Side-chain changes in a minibinder designed against MS1047

The target is the YcgL domain-containing protein MS1047 from Mannheimia succiniciproducens.

Target sequence: MLCAIYKSKKKEGMYLYVAKRDYFDEVPETLKMAFGTPNFVMLFNLLGEKKLVRAENQEVLKHIQEQGFYLQMPPKQESLFEQFKAEQKAKQTKNKTALKVR

Starting minibinder sequence: SMSPAEAIDRLIDVFAEMQAKGSMRQALRHPRVRRLIAELARALRAAGDEYEAEGEDSDEQSARYLIEDQ

Backbone model:
């Protein structure tokens, strides 16, 4: 089972898988608008020996069969801000103990 | 007003969530979802289409990103 993979220029690391090259009929128009101009990357055999790194071949196949496409998002990255929030929460729980009693 | 990058991110997040739940076609029929998507789409159209991700990946870089090394 071959699928066609397209890359977005709107968001790095975002890809769109469709059942065949140039077949976007089942992709919602608003998703196409947000995805931007699709740039063809390759045909990929979902039932072949090679495996996707960031998705499971069978999951991609299931979504293409059920909704007509599969949208791959870039991996979530832990933000420095969330790290600071965790540290700040710990300080508030312990309160305003002076900077390291040292 | 909403920036184009923000509108894109929110639209994509909506679609990614529906896909993860396995409910894409059913969710797209729901009036509240349709209104949210329409609102975000209007914001994106009003903001223009000037945002692009920094840098250009080659086809070789994309293949390495997507598929296990051989």
């Amino acid at each position: 089972m071959l699928c066609a993979i397209y890359k977005s220029k709107k968001k790095e690391g975002m890809y769109l898988y469709v059942a065949k090259r140039d077949y976007f009929d089942e992709v919602p128009e608003t998703l196409k608008m947000a995805f931007g101009t699709p740039n063809f990357v390759m045909l990929f055999n979902l039932l072949g020996e090679k495996k996707l790194v960031r998705a499971e071949n069978q999951e991609v196949l299931k979504h293409i069969q059920e909704q007509g496409f599969y949208l791959q998002m870039p991996p979530k990255q832990e933000s420095l801000f969330e790290q600071f929030k965790a540290e700040q929460k710990a300080k508030q729980t312990k309160n305003k103990t002076a900077l390291k009693v040292r | 007003s909403m920036s184009p990058a923000e509108a894109i991110d929110r639209l994509i997040d909506v679609f990614a969530e529906m896909q993860a739940k396995g409910s894409m076609r059913q969710a797209l029929r729901h009036p509240r979802v349709r209104r949210l998507i329409a609102e975000l789409a209007r914001a994106l159209r009003a903001a223009g289409d000037e945002y692009e991700a920094e840098g250009e990946d080659s086809d070789e870089q994309s293949a390495r990103y997507l598929i296990e090394d051989q």

All structures and binding changes described here are computational predictions, not measurements.

The first mutant changes binder Leu28 to Asp and Ile67 to Leu, and it outperforms the starting design in silico. In a binder loop, Leu28 only grazes target Pro28, whereas Asp28 lies against target Pro28, Glu29 and Thr30, hydrogen bonding to the backbone of the latter two and to the Thr30 side chain. In helix 3, Leu67 keeps the contacts with target Met42 and Phe44 but loses Lys50. The new hydrogen bonds are a plausible source of the gain, although this mutant alone cannot separate the changes. It becomes the parent, the best design so far, on which further changes are made.

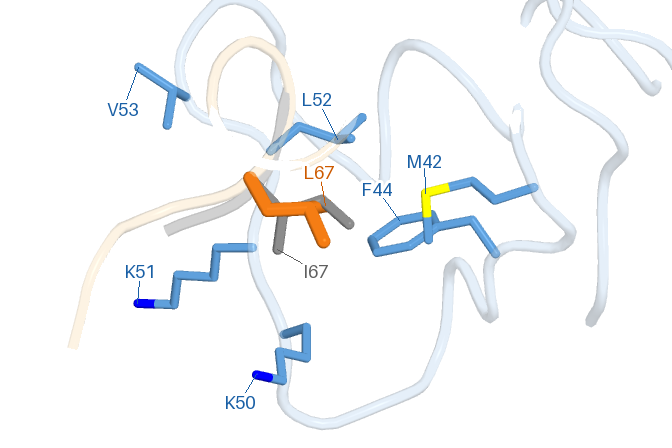
Binder Ile67 (gray) to Leu (orange), with target residues including Met42, Phe44 and Lys50 in blue. In every panel, a dashed line is a polar contact in that particular model; only those that persist from model to model count as bonds in the text.

For Asp57 to Met, the predicted effect is positive. The aspartate, in a binder loop, sits close to the like charge of target Glu12. Methionine rests against target Glu12, Phe81 and Lys85, while its backbone hydrogen bonds to Lys7 and Glu12. Relief of repulsion and added nonpolar contact probably both contribute, and this mutant becomes the parent.

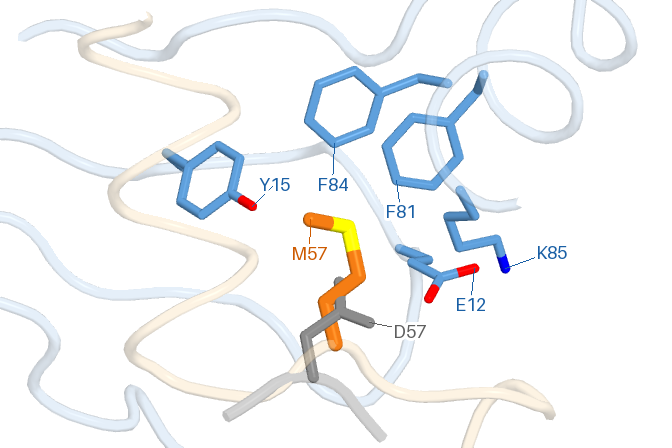
Binder Asp57 to Met near target Glu12, Phe81 and Lys85, with the old binder overlaid on the new pose.

Changing Asp59 to Met together with Leu66 to Glu has a strongly negative predicted effect. In helix 3 of the parent, Asp59 forms a salt bridge with target Lys7, while Leu66 nestles against target Ile5 and Tyr15 and shares a backbone hydrogen bond with Val53. Met59 touches target Lys7 and Lys9 but cannot pair charges. Glu66 trades the leucine's contacts for a hydrogen bond to target Tyr15 and a salt bridge with Arg54, and the binder shifts on the target. Either change could be responsible, and neither is kept.

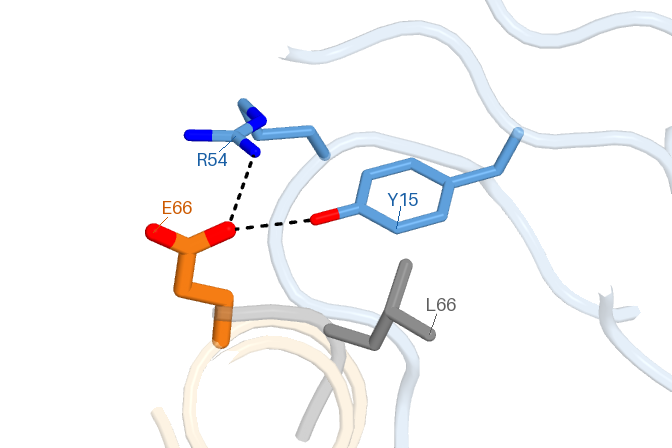
Binder Leu66 to Glu near target Tyr15 and Arg54, with the old binder overlaid on the new pose.

Glu52 to Tyr is neutral in silico. Both side chains at this binder loop position lean on target Lys9, so the ring appears to add little. The parent is retained.

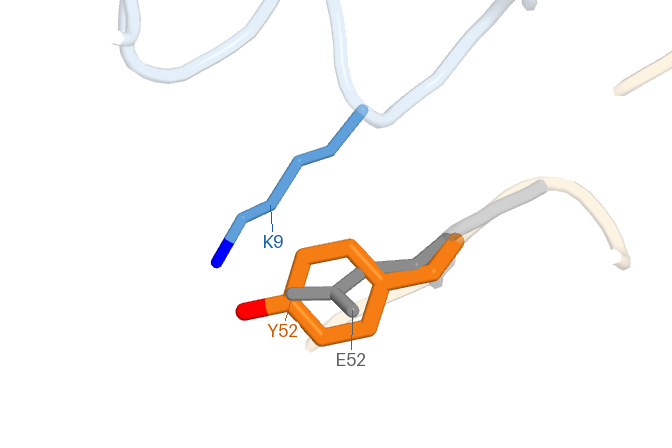
Binder Glu52 to Tyr beside target Lys9.

With Tyr65 changed to Phe, the mutant matches the parent in silico. Either ring in helix 3 contacts target Tyr15, Arg54, Phe81 and Phe84, and phenylalanine also reaches Pro75. The hydrogen bond to target Arg54 comes from the binder backbone and survives. The hydroxyl therefore seems dispensable, though tyrosine stays.

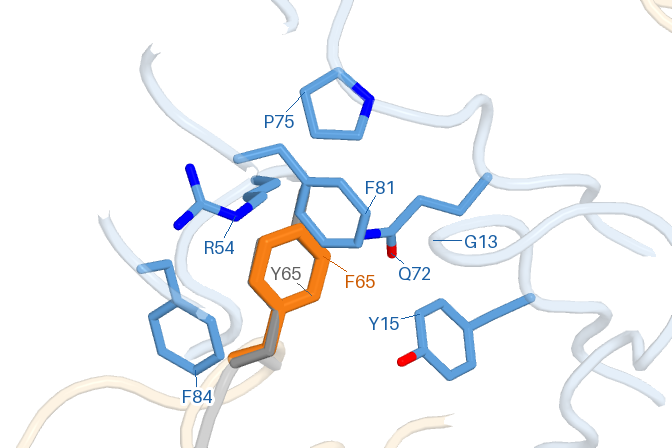
Binder Tyr65 to Phe among target Tyr15, Arg54, Pro75, Phe81 and Phe84.

The change of Glu52 to Trp has no appreciable predicted effect. Like glutamate, the large indole meets only target Lys9, suggesting that side-chain identity matters little here. It is not carried forward.

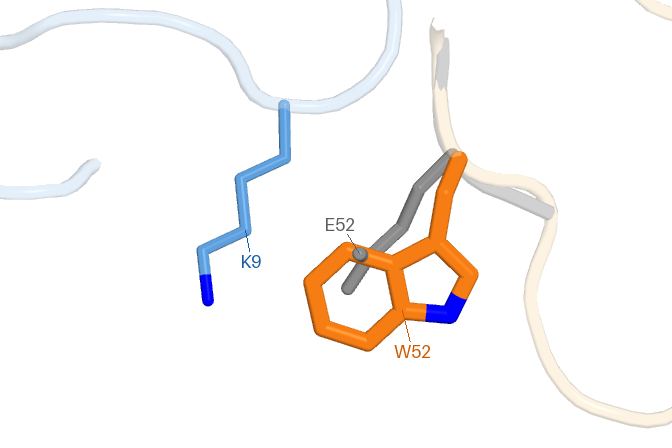
Binder Glu52 to Trp beside target Lys9.

For Ala53 to Asp, the predicted effect is neutral. This binder loop residue keeps its backbone hydrogen bond with target Lys9, adds contact with Lys10 and Lys11, and hydrogen bonds to the backbone of Glu12. It also brings a negative charge near that glutamate, which may cancel the gains. Alanine is retained.

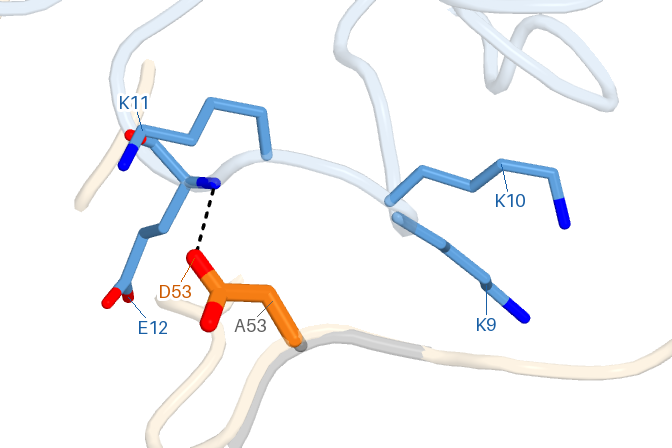
Binder Ala53 to Asp alongside target Lys9, Lys10, Lys11 and Glu12.

A mutant combining Lys21 to Ser with Asp28 to Leu underperforms in silico. Binder position 21, in helix 1, makes no lasting contact with the target as either residue. Leu28 touches target Pro28 but gives up the hydrogen bonds to Glu29 and Thr30, which makes it the likelier cause. Both changes are discarded.

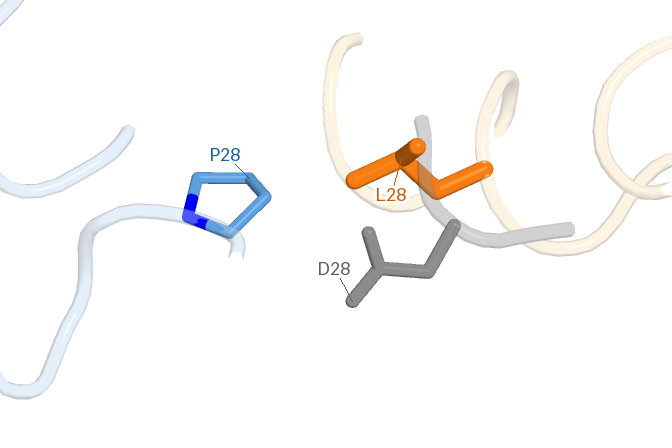
Binder Asp28 to Leu beside target Pro28, with the old binder overlaid on the new pose.

Together, Ala16 to Gly and Ser62 to Ala are neutral in silico. In helix 1, Gly16 loses most of the contact with target Met73. In helix 3, Ala62 still meets target Tyr15 and Val41 but lacks the serine's hydrogen bond to Tyr15. Neither lost interaction appears essential, and the parent stands.

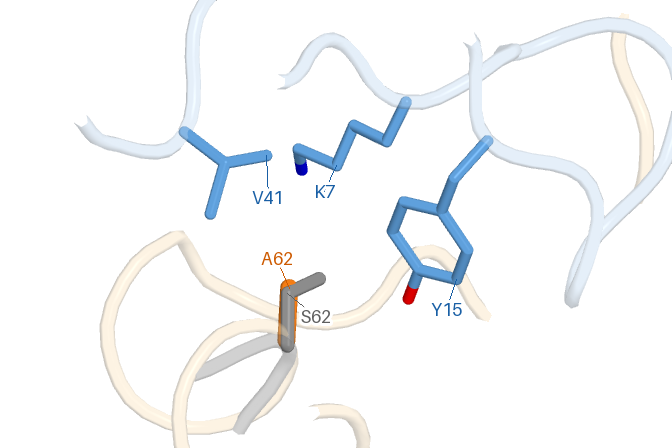
Binder Ser62 to Ala near target Lys7, Tyr15 and Val41.

When Ile37 to Ala is paired with Tyr51 to Glu, the predicted effect is negative. Ile37, in helix 2, spans target Thr30 and Met33, whereas alanine reaches only Thr30. In the binder loop, Glu51 gains a salt bridge with target Lys10 but loses the backbone hydrogen bond to it, and the backbone bond between binder Ala53 and target Lys9 also disappears. The cost may lie in reduced nonpolar contact, a disturbed loop or both. Neither change is adopted.

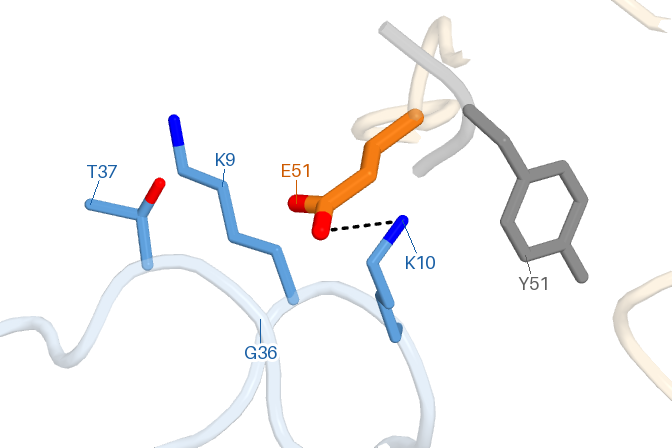
Binder Tyr51 to Glu near target Lys9, Lys10, Gly36 and Thr37.

Made alone, Asp28 to Leu underperforms the parent in silico. Leucine again touches only target Pro28, and the decline occurs without any change at binder position 21. Aspartate probably suits this site because its carboxylate can accept hydrogen bonds from target Glu29 and Thr30 at the start of a helix, where backbone amides often lack partners. Asp28 stays.

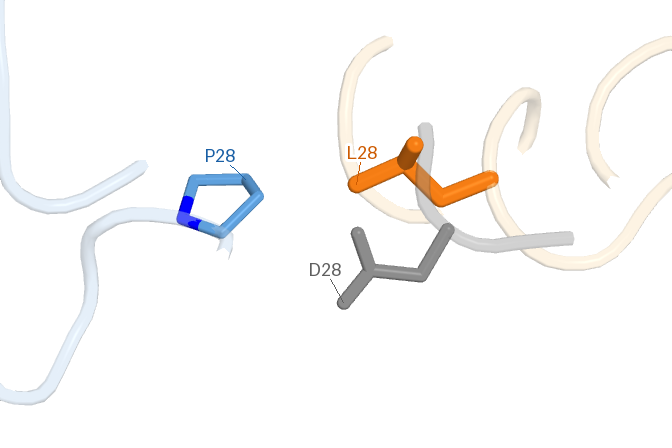
Binder Asp28 to Leu and target Pro28, with the old binder superimposed on the new pose.

Changing Glu56 to Leu has a slightly positive predicted effect. This binder loop position gives up a salt bridge with target Lys7, keeps its contact with Lys9 and gains one with Glu12. An uncharged side chain may sit more comfortably beside that glutamate, just offsetting the lost charge pair. The mutant becomes the parent.

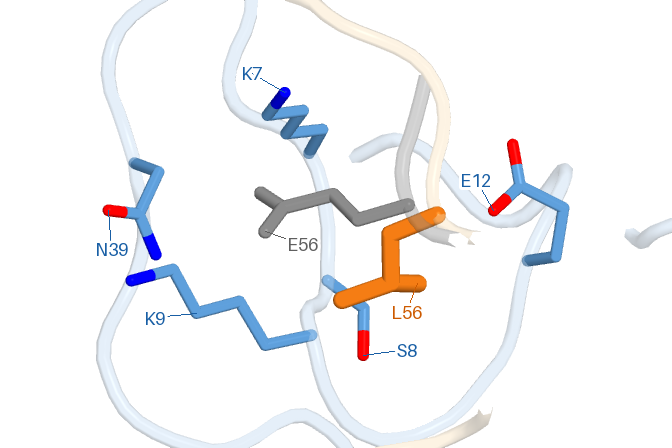
Binder Glu56 to Leu near target Lys7, Lys9 and Glu12.

The Ala63 to Tyr mutant is level with the parent in silico. Alanine, in helix 3, scarcely reaches target Val41 and Met42. Tyrosine makes fuller contact with Met42, but binder Ser62 loses touch with target Val41. The change is not kept.

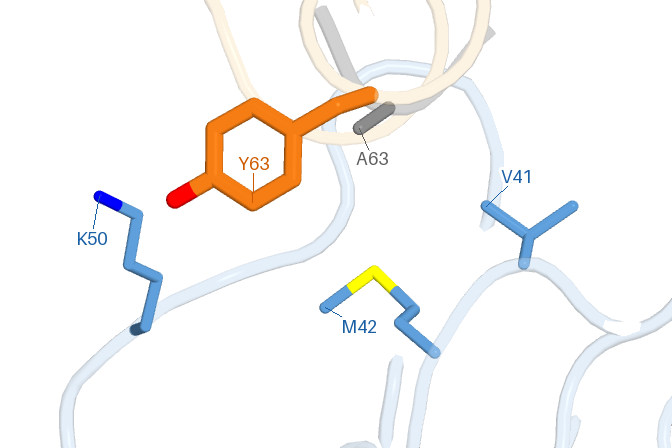
Binder Ala63 to Tyr near target Val41, Met42 and Lys50.

For Met24 to Leu, the predicted effect is negligible. From its binder loop, methionine contacts target Phe69, while leucine also meets Leu31 and Leu71. This nonpolar patch seems equally well served by either, and methionine remains.

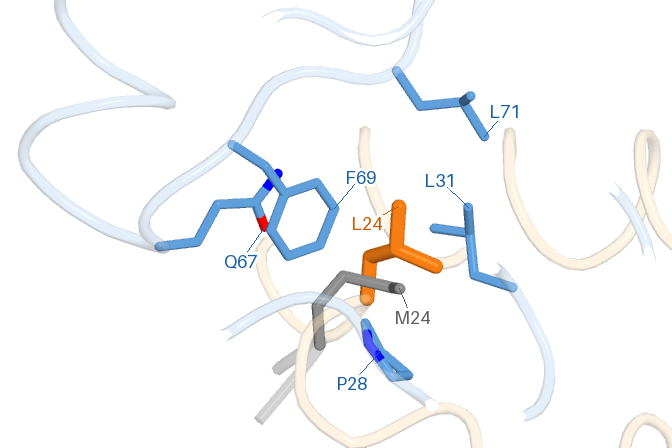
Binder Met24 to Leu among target Leu31, Phe69 and Leu71.

With Ala63 changed to Arg, the mutant slightly outperforms the parent in silico. Arginine lies against target Met42, which alanine only brushes. Tyrosine makes that contact without benefit, however, so the contacts do not explain the gain. This mutant becomes the parent.

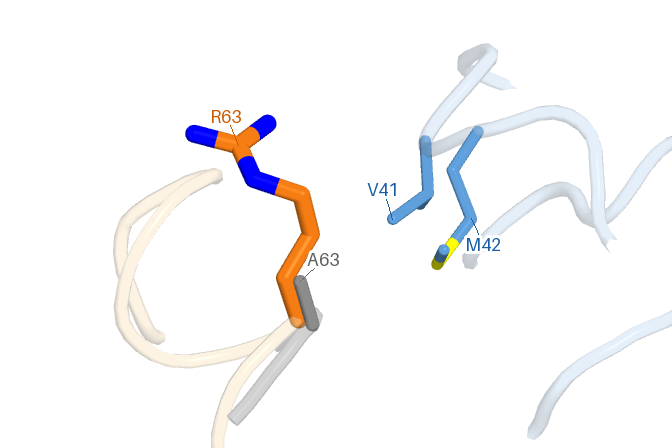
Binder Ala63 to Arg beside target Val41 and Met42.

Combining Ala53 to Val with Leu56 to Pro is neutral in silico. Binder Val53 keeps the backbone hydrogen bond with target Lys9 and extends its contacts from Lys10 to Lys9 and Glu12. Binder Pro56 loses target Lys9 and hardly reaches Glu12. The two loop changes may offset each other or may each matter little, and neither is kept.

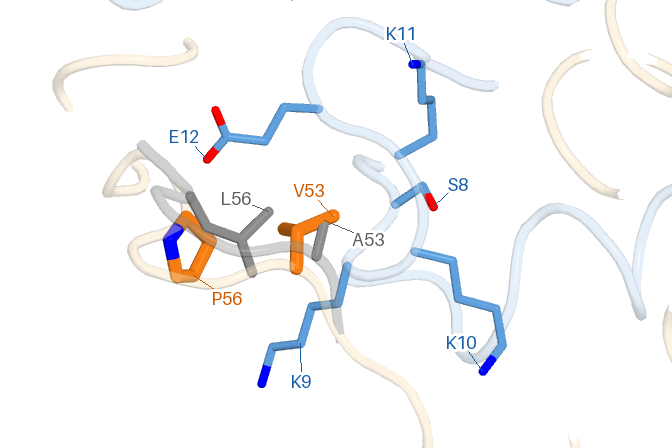
Binder Ala53 to Val and Leu56 to Pro alongside target Ser8 through Glu12.

The best design overall carries Leu28 to Asp, Glu56 to Leu, Asp57 to Met, Ala63 to Arg and Ile67 to Leu. It outperforms the starting design in silico by a wide margin, and its interface is predicted with confidence.

Final sequence: SMSPAEAIDRLIDVFAEMQAKGSMRQADRHPRVRRLIAELARALRAAGDEYEAEGLMSDEQSRRYLLEDQ

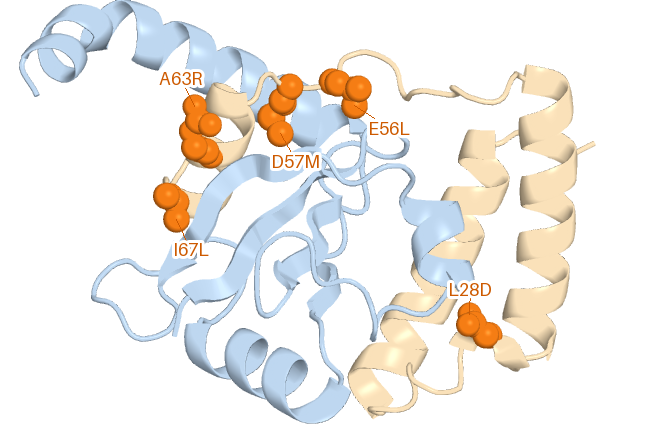
The final complex, with the target in pale blue, the binder in pale orange and the side chains that differ from the start as orange spheres.

The predictions favor, most clearly, aspartate at binder position 28 to hydrogen bond with target Glu29 and Thr30, and methionine at position 57 beside target Glu12 and Phe81. Leucine at binder position 56 and arginine at 63 offer smaller advantages. In the modelled interface, helix 3 presents an aromatic ring at position 65, either tyrosine or phenylalanine, to target Tyr15, Arg54, Phe81 and Phe84, and leucines at 66 and 67 to target Ile5, Tyr15, Met42 and Phe44. Binder Ile12, Phe15 and Gln19 provide much of the contact from helix 1, although their preferences are untested.

The predictions disfavor leucine at binder position 28 and aspartate at 57. On the less direct evidence of paired changes, they also favor keeping the Asp59 salt bridge, the nonpolar Leu66 and Ile37, and Tyr51 in the binder. Larger aromatic side chains at binder positions 52 and 63 bring no predicted benefit, so matching the target's local charge and hydrogen bonding appears to count for more than adding bulk.